Biochemist: The target is coproporphyrinogen III oxidase from Enterococcus.

Target sequence: MPKHDFTIVPHSEKLTYKDVELKDAVSVDDALILYLLDSLQWVESSWNDIFKKNIGINYYGVTFFVGEEITHLKSILESWVSLFKNAPNEFTMQKAIYPEEPFFKENILKELLSVIKLCDTALLENNVLVHYGI

Starting minibinder: GIDFEKLTRFQKIAYIVYKAYEKLKKKKEEKQLREDLQNVDPGNKEDRKIILKALRKYYPDIPEEFVKVFQ

Structural biologist: All the structures and binding changes here are computed predictions, not experimental observations.

Biochemist: Gln38Leu in the binder would impair recognition of the target. True?

Structural biologist: True, predicted recognition falls sharply. Gln38 rests against the target's Tyr17 and hydrogen-bonds to its Tyr132. Leucine cannot make that bond, which may matter here, and the variant has no reliable placement. The starting design remains the parent, the one we build on.

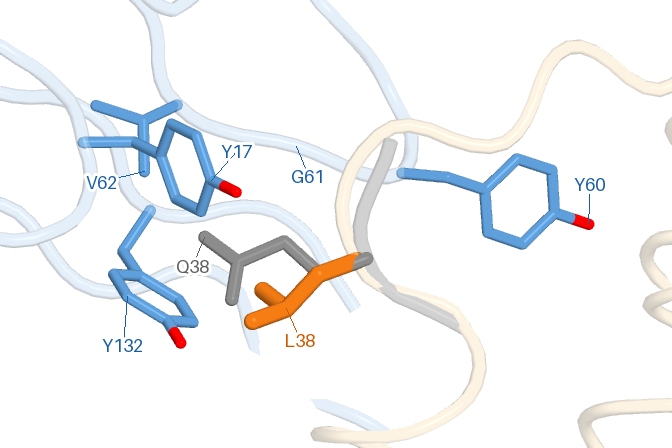
Gln38Leu overlaid on the parent's pose, with the old side chain gray, the new one orange, and target Tyr17, Gly61 and Tyr132 blue. Each close-up shows one of several predicted models, with close polar atoms joined by dashes; only those that persist from model to model count as bonds in the text.

Biochemist: How would binding shift if the binder took on Gln11Asn and Gln38Leu together?

Structural biologist: It is predicted to strengthen greatly. Asn11 sits against target Ile97, which Gln11 only grazes, and Leu38 nestles against target Tyr17, Gly61 and Tyr132, although binder Tyr18 leaves target Pro2. Since Gln38Leu alone fares badly, shortening residue 11 makes the difference, perhaps by letting the first helix seat better. This becomes the parent.

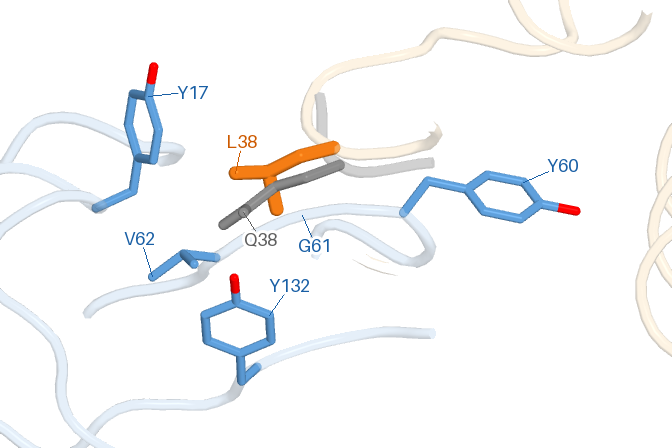
Gln38Leu beside target Tyr17, Gly61 and Tyr132.

Biochemist: Identify the impact of Ile2Leu, Leu7His, Val17Ile and Tyr18Glu on binding strength.

Structural biologist: Predicted strength drops steeply, with no dependable binding mode. In the parent, Ile2 meets target Ile97 and Pro99, Val17 meets target Tyr60, and Tyr18 meets target Tyr98. Swapping that ring contact for a charge could be costly, but no single substitution can be blamed.

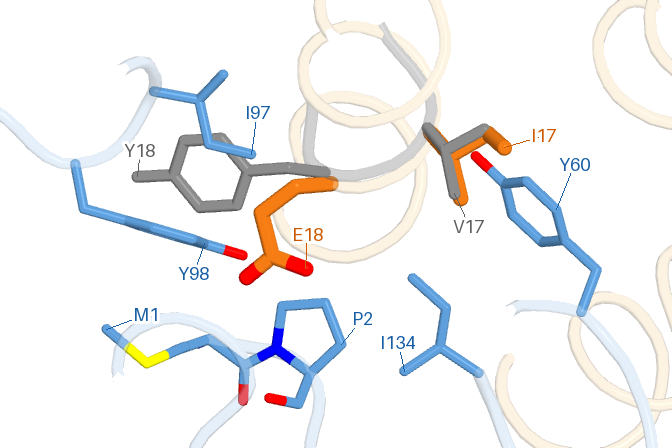
Tyr18Glu and Val17Ile overlaid on the parent's pose, near target Tyr60 and Tyr98.

Biochemist: Tyr15Ile would impair recognition. True?

Structural biologist: True, and severely so in the prediction. Tyr15, in the first helix, lies against target Ile97, whereas the variant cannot be placed with confidence. Isoleucine is hydrophobic too, so the ring's reach or shape probably matters.

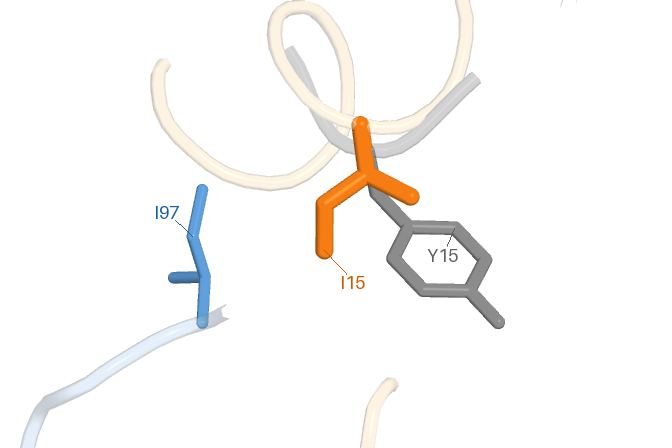
Tyr15Ile beside target Ile97.

Biochemist: How would binding shift with Ile13Lys and Asn39Gln?

Structural biologist: It is expected to weaken greatly, and no clear arrangement emerges. The parent's Ile13 skims target Tyr60, while its Asn39 hydrogen-bonds to target Asn48 and pairs backbone to backbone with that same Tyr60. Either the new charge or the longer amide might disturb this patch.

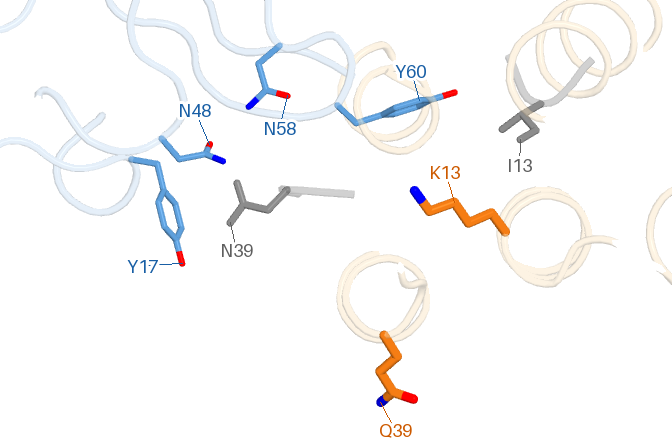
Asn39Gln and Ile13Lys overlaid on the parent's pose, near target Asn48 and Tyr60.

Biochemist: What impact do Phe10Met and Asn39Leu have on binding strength?

Structural biologist: Computed strength decreases sharply. Binder Phe10 presses against the target's Leu37 and Tyr59, but flexible methionine finds no lasting contact. Binder Leu39 keeps the backbone bond and touches target Tyr17 and Asn48, yet gives up the hydrogen bond to the latter. Either loss could contribute.

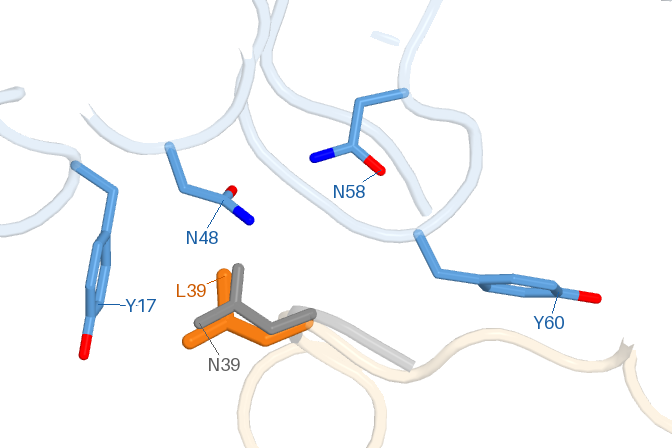
Asn39Leu among target Tyr17, Asn48 and Tyr60.

Biochemist: Leu7Glu would impair recognition. Is that true?

Structural biologist: Yes, modelled recognition suffers badly. This loop residue brushes target Ile97 as leucine, and Pro99 as well as glutamate. Binder Tyr18 regains target Pro2, while binder Arg34 loses its bond to the backbone of target Lys3. A charge near nonpolar residues may be unfavorable, but these small changes hardly explain so large a drop.

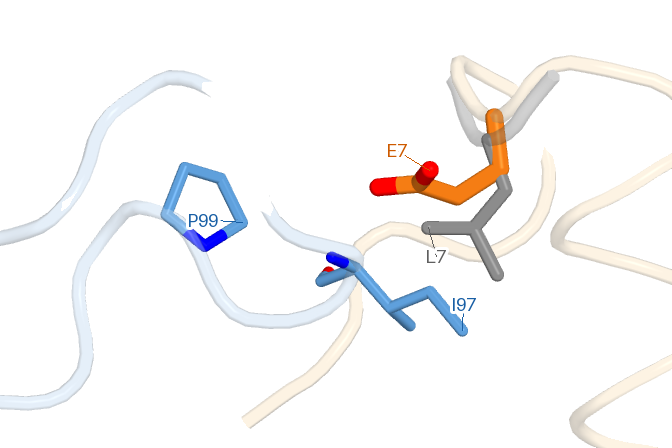
Leu7Glu near target Ile97 and Pro99, with the parent overlaid on the variant's pose.

Biochemist: How would binding respond to Phe10Tyr and Tyr18Phe?

Structural biologist: It is predicted to weaken greatly. Binder Phe18 keeps the contact with target Tyr98, but Tyr10 loses the snug fit against the target's Leu37 and Tyr59, only grazing Tyr59 and Tyr60. The added hydroxyl may suit that patch poorly, though this step doesn't isolate it.

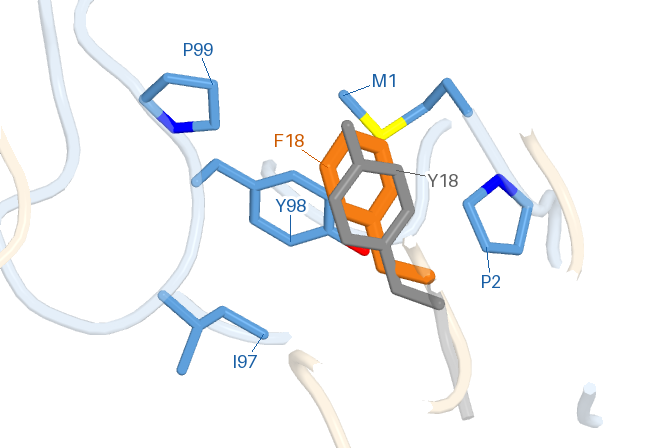
Tyr18Phe near target Met1, Pro2 and Tyr98.

Biochemist: Identify the effect of Tyr21Glu on binding strength.

Structural biologist: Expected strength falls a long way. Tyr21, in the first helix, leans on target Pro2, whereas glutamate holds no stable contact, and binder Arg34 also loses touch with target Ile134. An aromatic face probably suits the proline ring better than a carboxylate does.

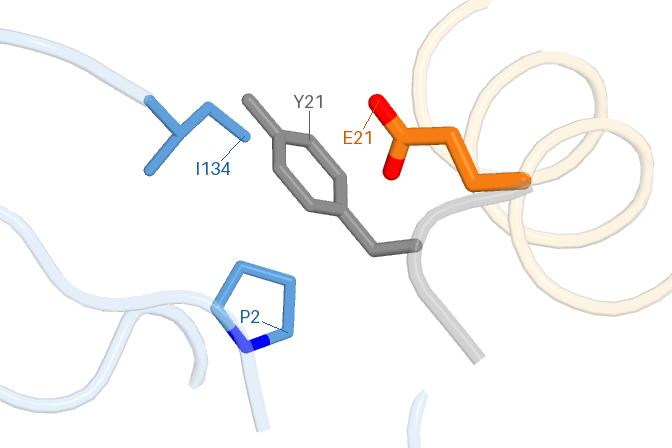
Tyr21Glu beside target Pro2 and Ile134.

Biochemist: Tyr21Thr with Leu37Met would impair recognition. True?

Structural biologist: True, predicted recognition declines, though less than in the previous step. Binder Met37 preserves leucine's contact with target Tyr60, while Thr21 scarcely reaches target Pro2. That again suggests a need for the ring, but the methionine could contribute.

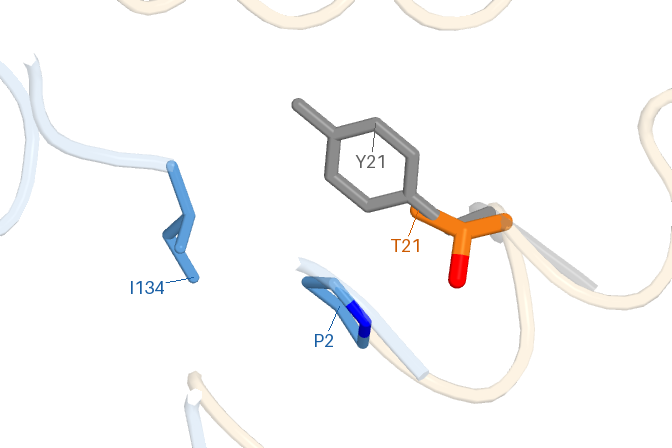
Tyr21Thr beside target Pro2 and Ile134.

Biochemist: How would binding shift if the binder took on Leu37Glu?

Structural biologist: Modelled binding weakens drastically, leaving no trustworthy pose. The parent's Leu37, in the second helix, lies against target Tyr60, and a charged group is probably a poor partner for that ring.

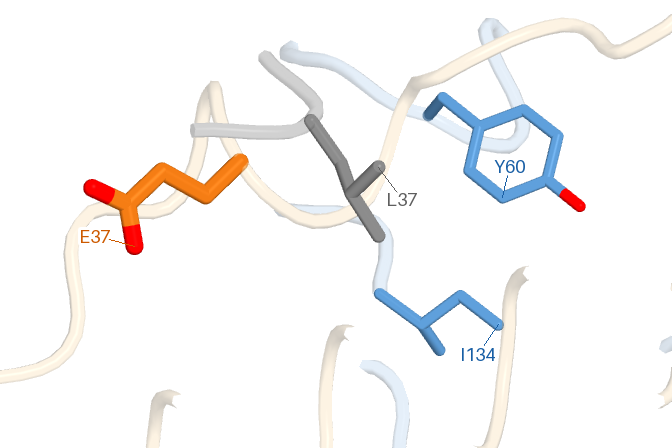
Leu37Glu overlaid on the parent's pose, near target Tyr60 and Ile134.

Biochemist: What does Ile2Val do to binding strength?

Structural biologist: Predicted strength increases. Valine, a carbon smaller but still branched and nonpolar, keeps this loop against target Ile97 and Pro99. Binder Arg34 loses its bond to the backbone of target Lys3, so the contacts don't explain the gain. Val2 joins Asn11 and Leu38 in the new parent.

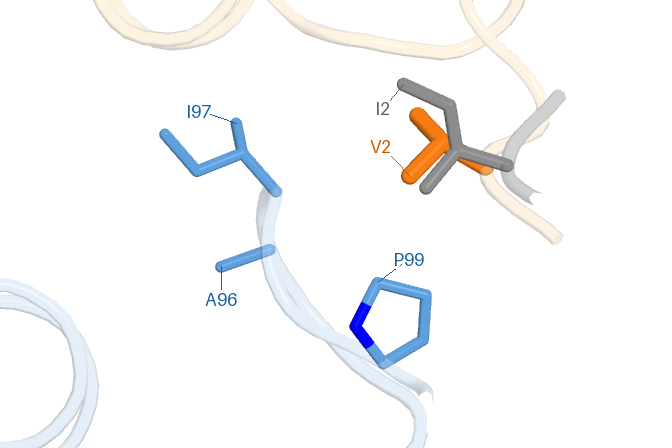
Ile2Val beside target Ala96, Ile97 and Pro99.

Biochemist: Ala14Ile with Tyr18Leu would impair recognition. True?

Structural biologist: True, the computed loss is large and the placement uncertain. The parent's Ala14 tucks against target Tyr59, and its Tyr18 spans target Met1 and Tyr98. Isoleucine may crowd the first site, and leucine may underfill the second.

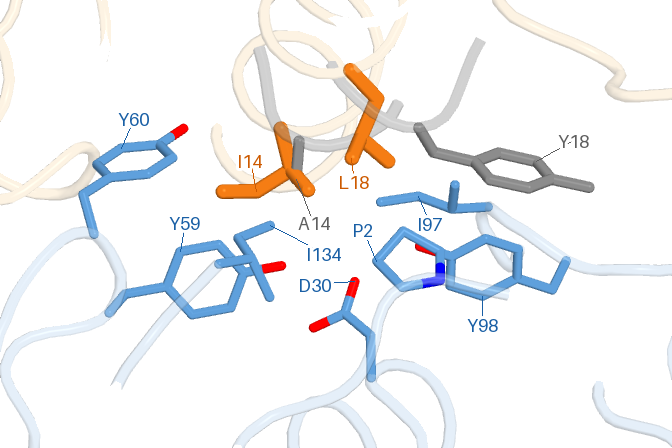
Tyr18Leu and Ala14Ile near target Tyr59, Tyr60 and Tyr98.

Biochemist: How would binding change with Leu7Ser and Ala14Pro?

Structural biologist: It is expected to weaken severely, with no settled pose. Proline could distort the first helix where Ala14 meets target Tyr59, and serine may forfeit leucine's light contact with target Ala96 and Ile97.

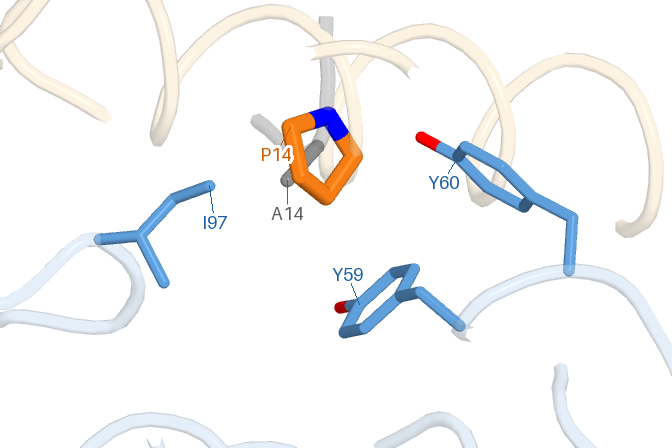
Ala14Pro near target Tyr59, Tyr60 and Ile97.

Biochemist: Identify the impact of Leu7Phe and Phe10Trp.

Structural biologist: Predicted binding strength plummets, and no convincing complex forms. Both side chains grow, so phenylalanine might crowd target Ala96 and Ile97, or tryptophan might overfill the site at the target's Leu37 and Tyr59.

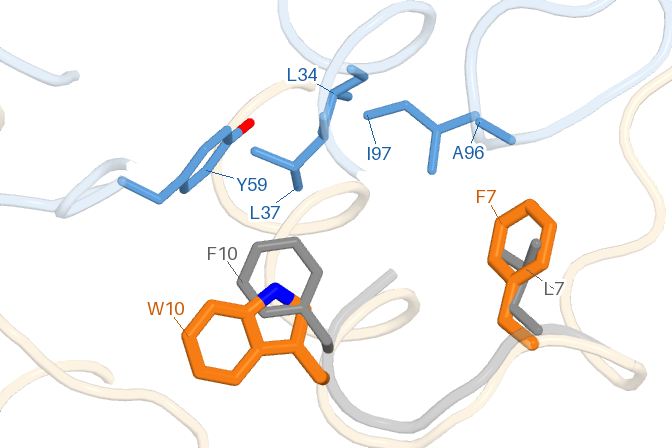
Phe10Trp and Leu7Phe overlaid on the parent's pose, near target Leu37, Tyr59, Ala96 and Ile97.

Biochemist: Tyr18Trp with Arg34Ile would impair recognition. True?

Structural biologist: True, modelled recognition is far poorer, without a reliable pose. From the second helix, the parent's Arg34 forms a salt bridge with target Asp5, hydrogen-bonds to the backbone of target Tyr132 and Gly133, and lies along Tyr132 and Ile134. Isoleucine's side chain cannot supply those polar bonds. Tryptophan may also be too bulky beside target Met1 and Tyr98.

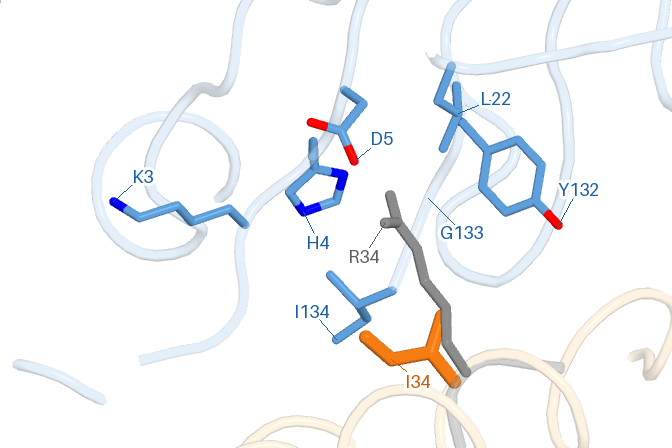
Arg34Ile overlaid on the parent's pose, near target Asp5, Tyr132, Gly133 and Ile134.

Biochemist: How would binding shift with Lys6Ser, Lys26Ser, Leu38Gln and Asn39Gly?

Structural biologist: It is predicted to strengthen, and all four are kept. Binder Gln38 retains leucine's contacts with target Tyr17 and Gly61, leaves Tyr132, and hydrogen-bonds to target Asn48 and the backbone of target Val62. Binder Gly39 gives up target Asn48 but keeps the backbone bond to target Tyr60, perhaps making room for the glutamine. Binder loop positions 6 and 26 have no persistent target contact before or after. The credit can't be divided among them.

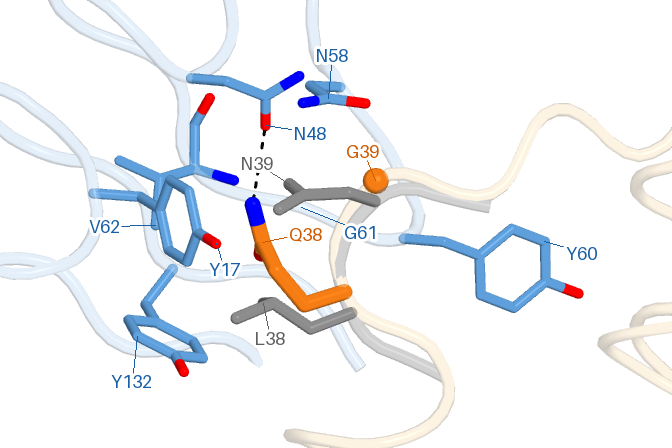
Leu38Gln and Asn39Gly among target Tyr17, Asn48, Tyr60, Gly61 and Val62.

Biochemist: Which design comes out best overall?

Structural biologist: That one, with predicted binding far better than at the start. It carries Ile2Val, Lys6Ser, Gln11Asn, Lys26Ser and Asn39Gly, with position 38 back to glutamine.

Final sequence: GVDFESLTRFNKIAYIVYKAYEKLKSKKEEKQLREDLQGVDPGNKEDRKIILKALRKYYPDIPEEFVKVFQ

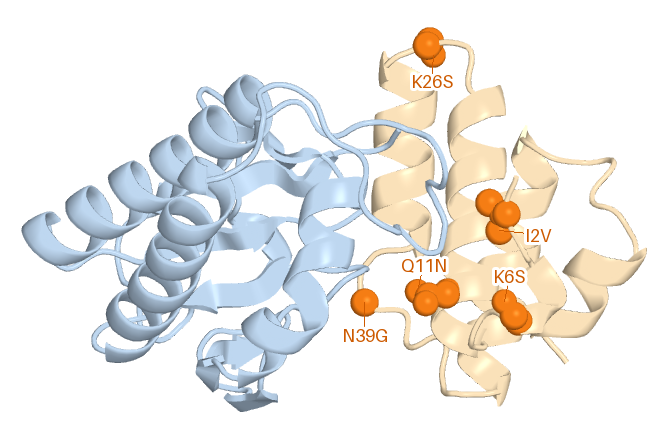
The final complex, with the target pale blue, the binder pale orange, and side chains that differ from the start as orange spheres.

Biochemist: So what does this target want from a binder?

Structural biologist: The predictions favor a closely fitted, largely aromatic first helix: Phe10 against the target's Leu37 and Tyr59, small Ala14 against its Tyr59, Tyr15 against its Ile97, Tyr18 against its Met1 and Tyr98, and Tyr21 against its Pro2 and Ile134. The binder's compact Val2 and Asn11 also meet target Ile97, while its nonpolar Val17, Leu37, Val40 and Pro42 gather around target Tyr60.

The favored polar anchors are the binder's Arg34, reaching target Asp5 and nearby backbone, and its Gln38 paired with Gly39, bonding to target Asn48 and the backbone of Val62 and Tyr60.

The predictions argue against glutamate at binder positions 7, 21 and 37, and against losing the ring at 15 or 21. Replacing binder residues 10, 14, 18 or 34 also looks risky, though that evidence comes only from combined substitutions.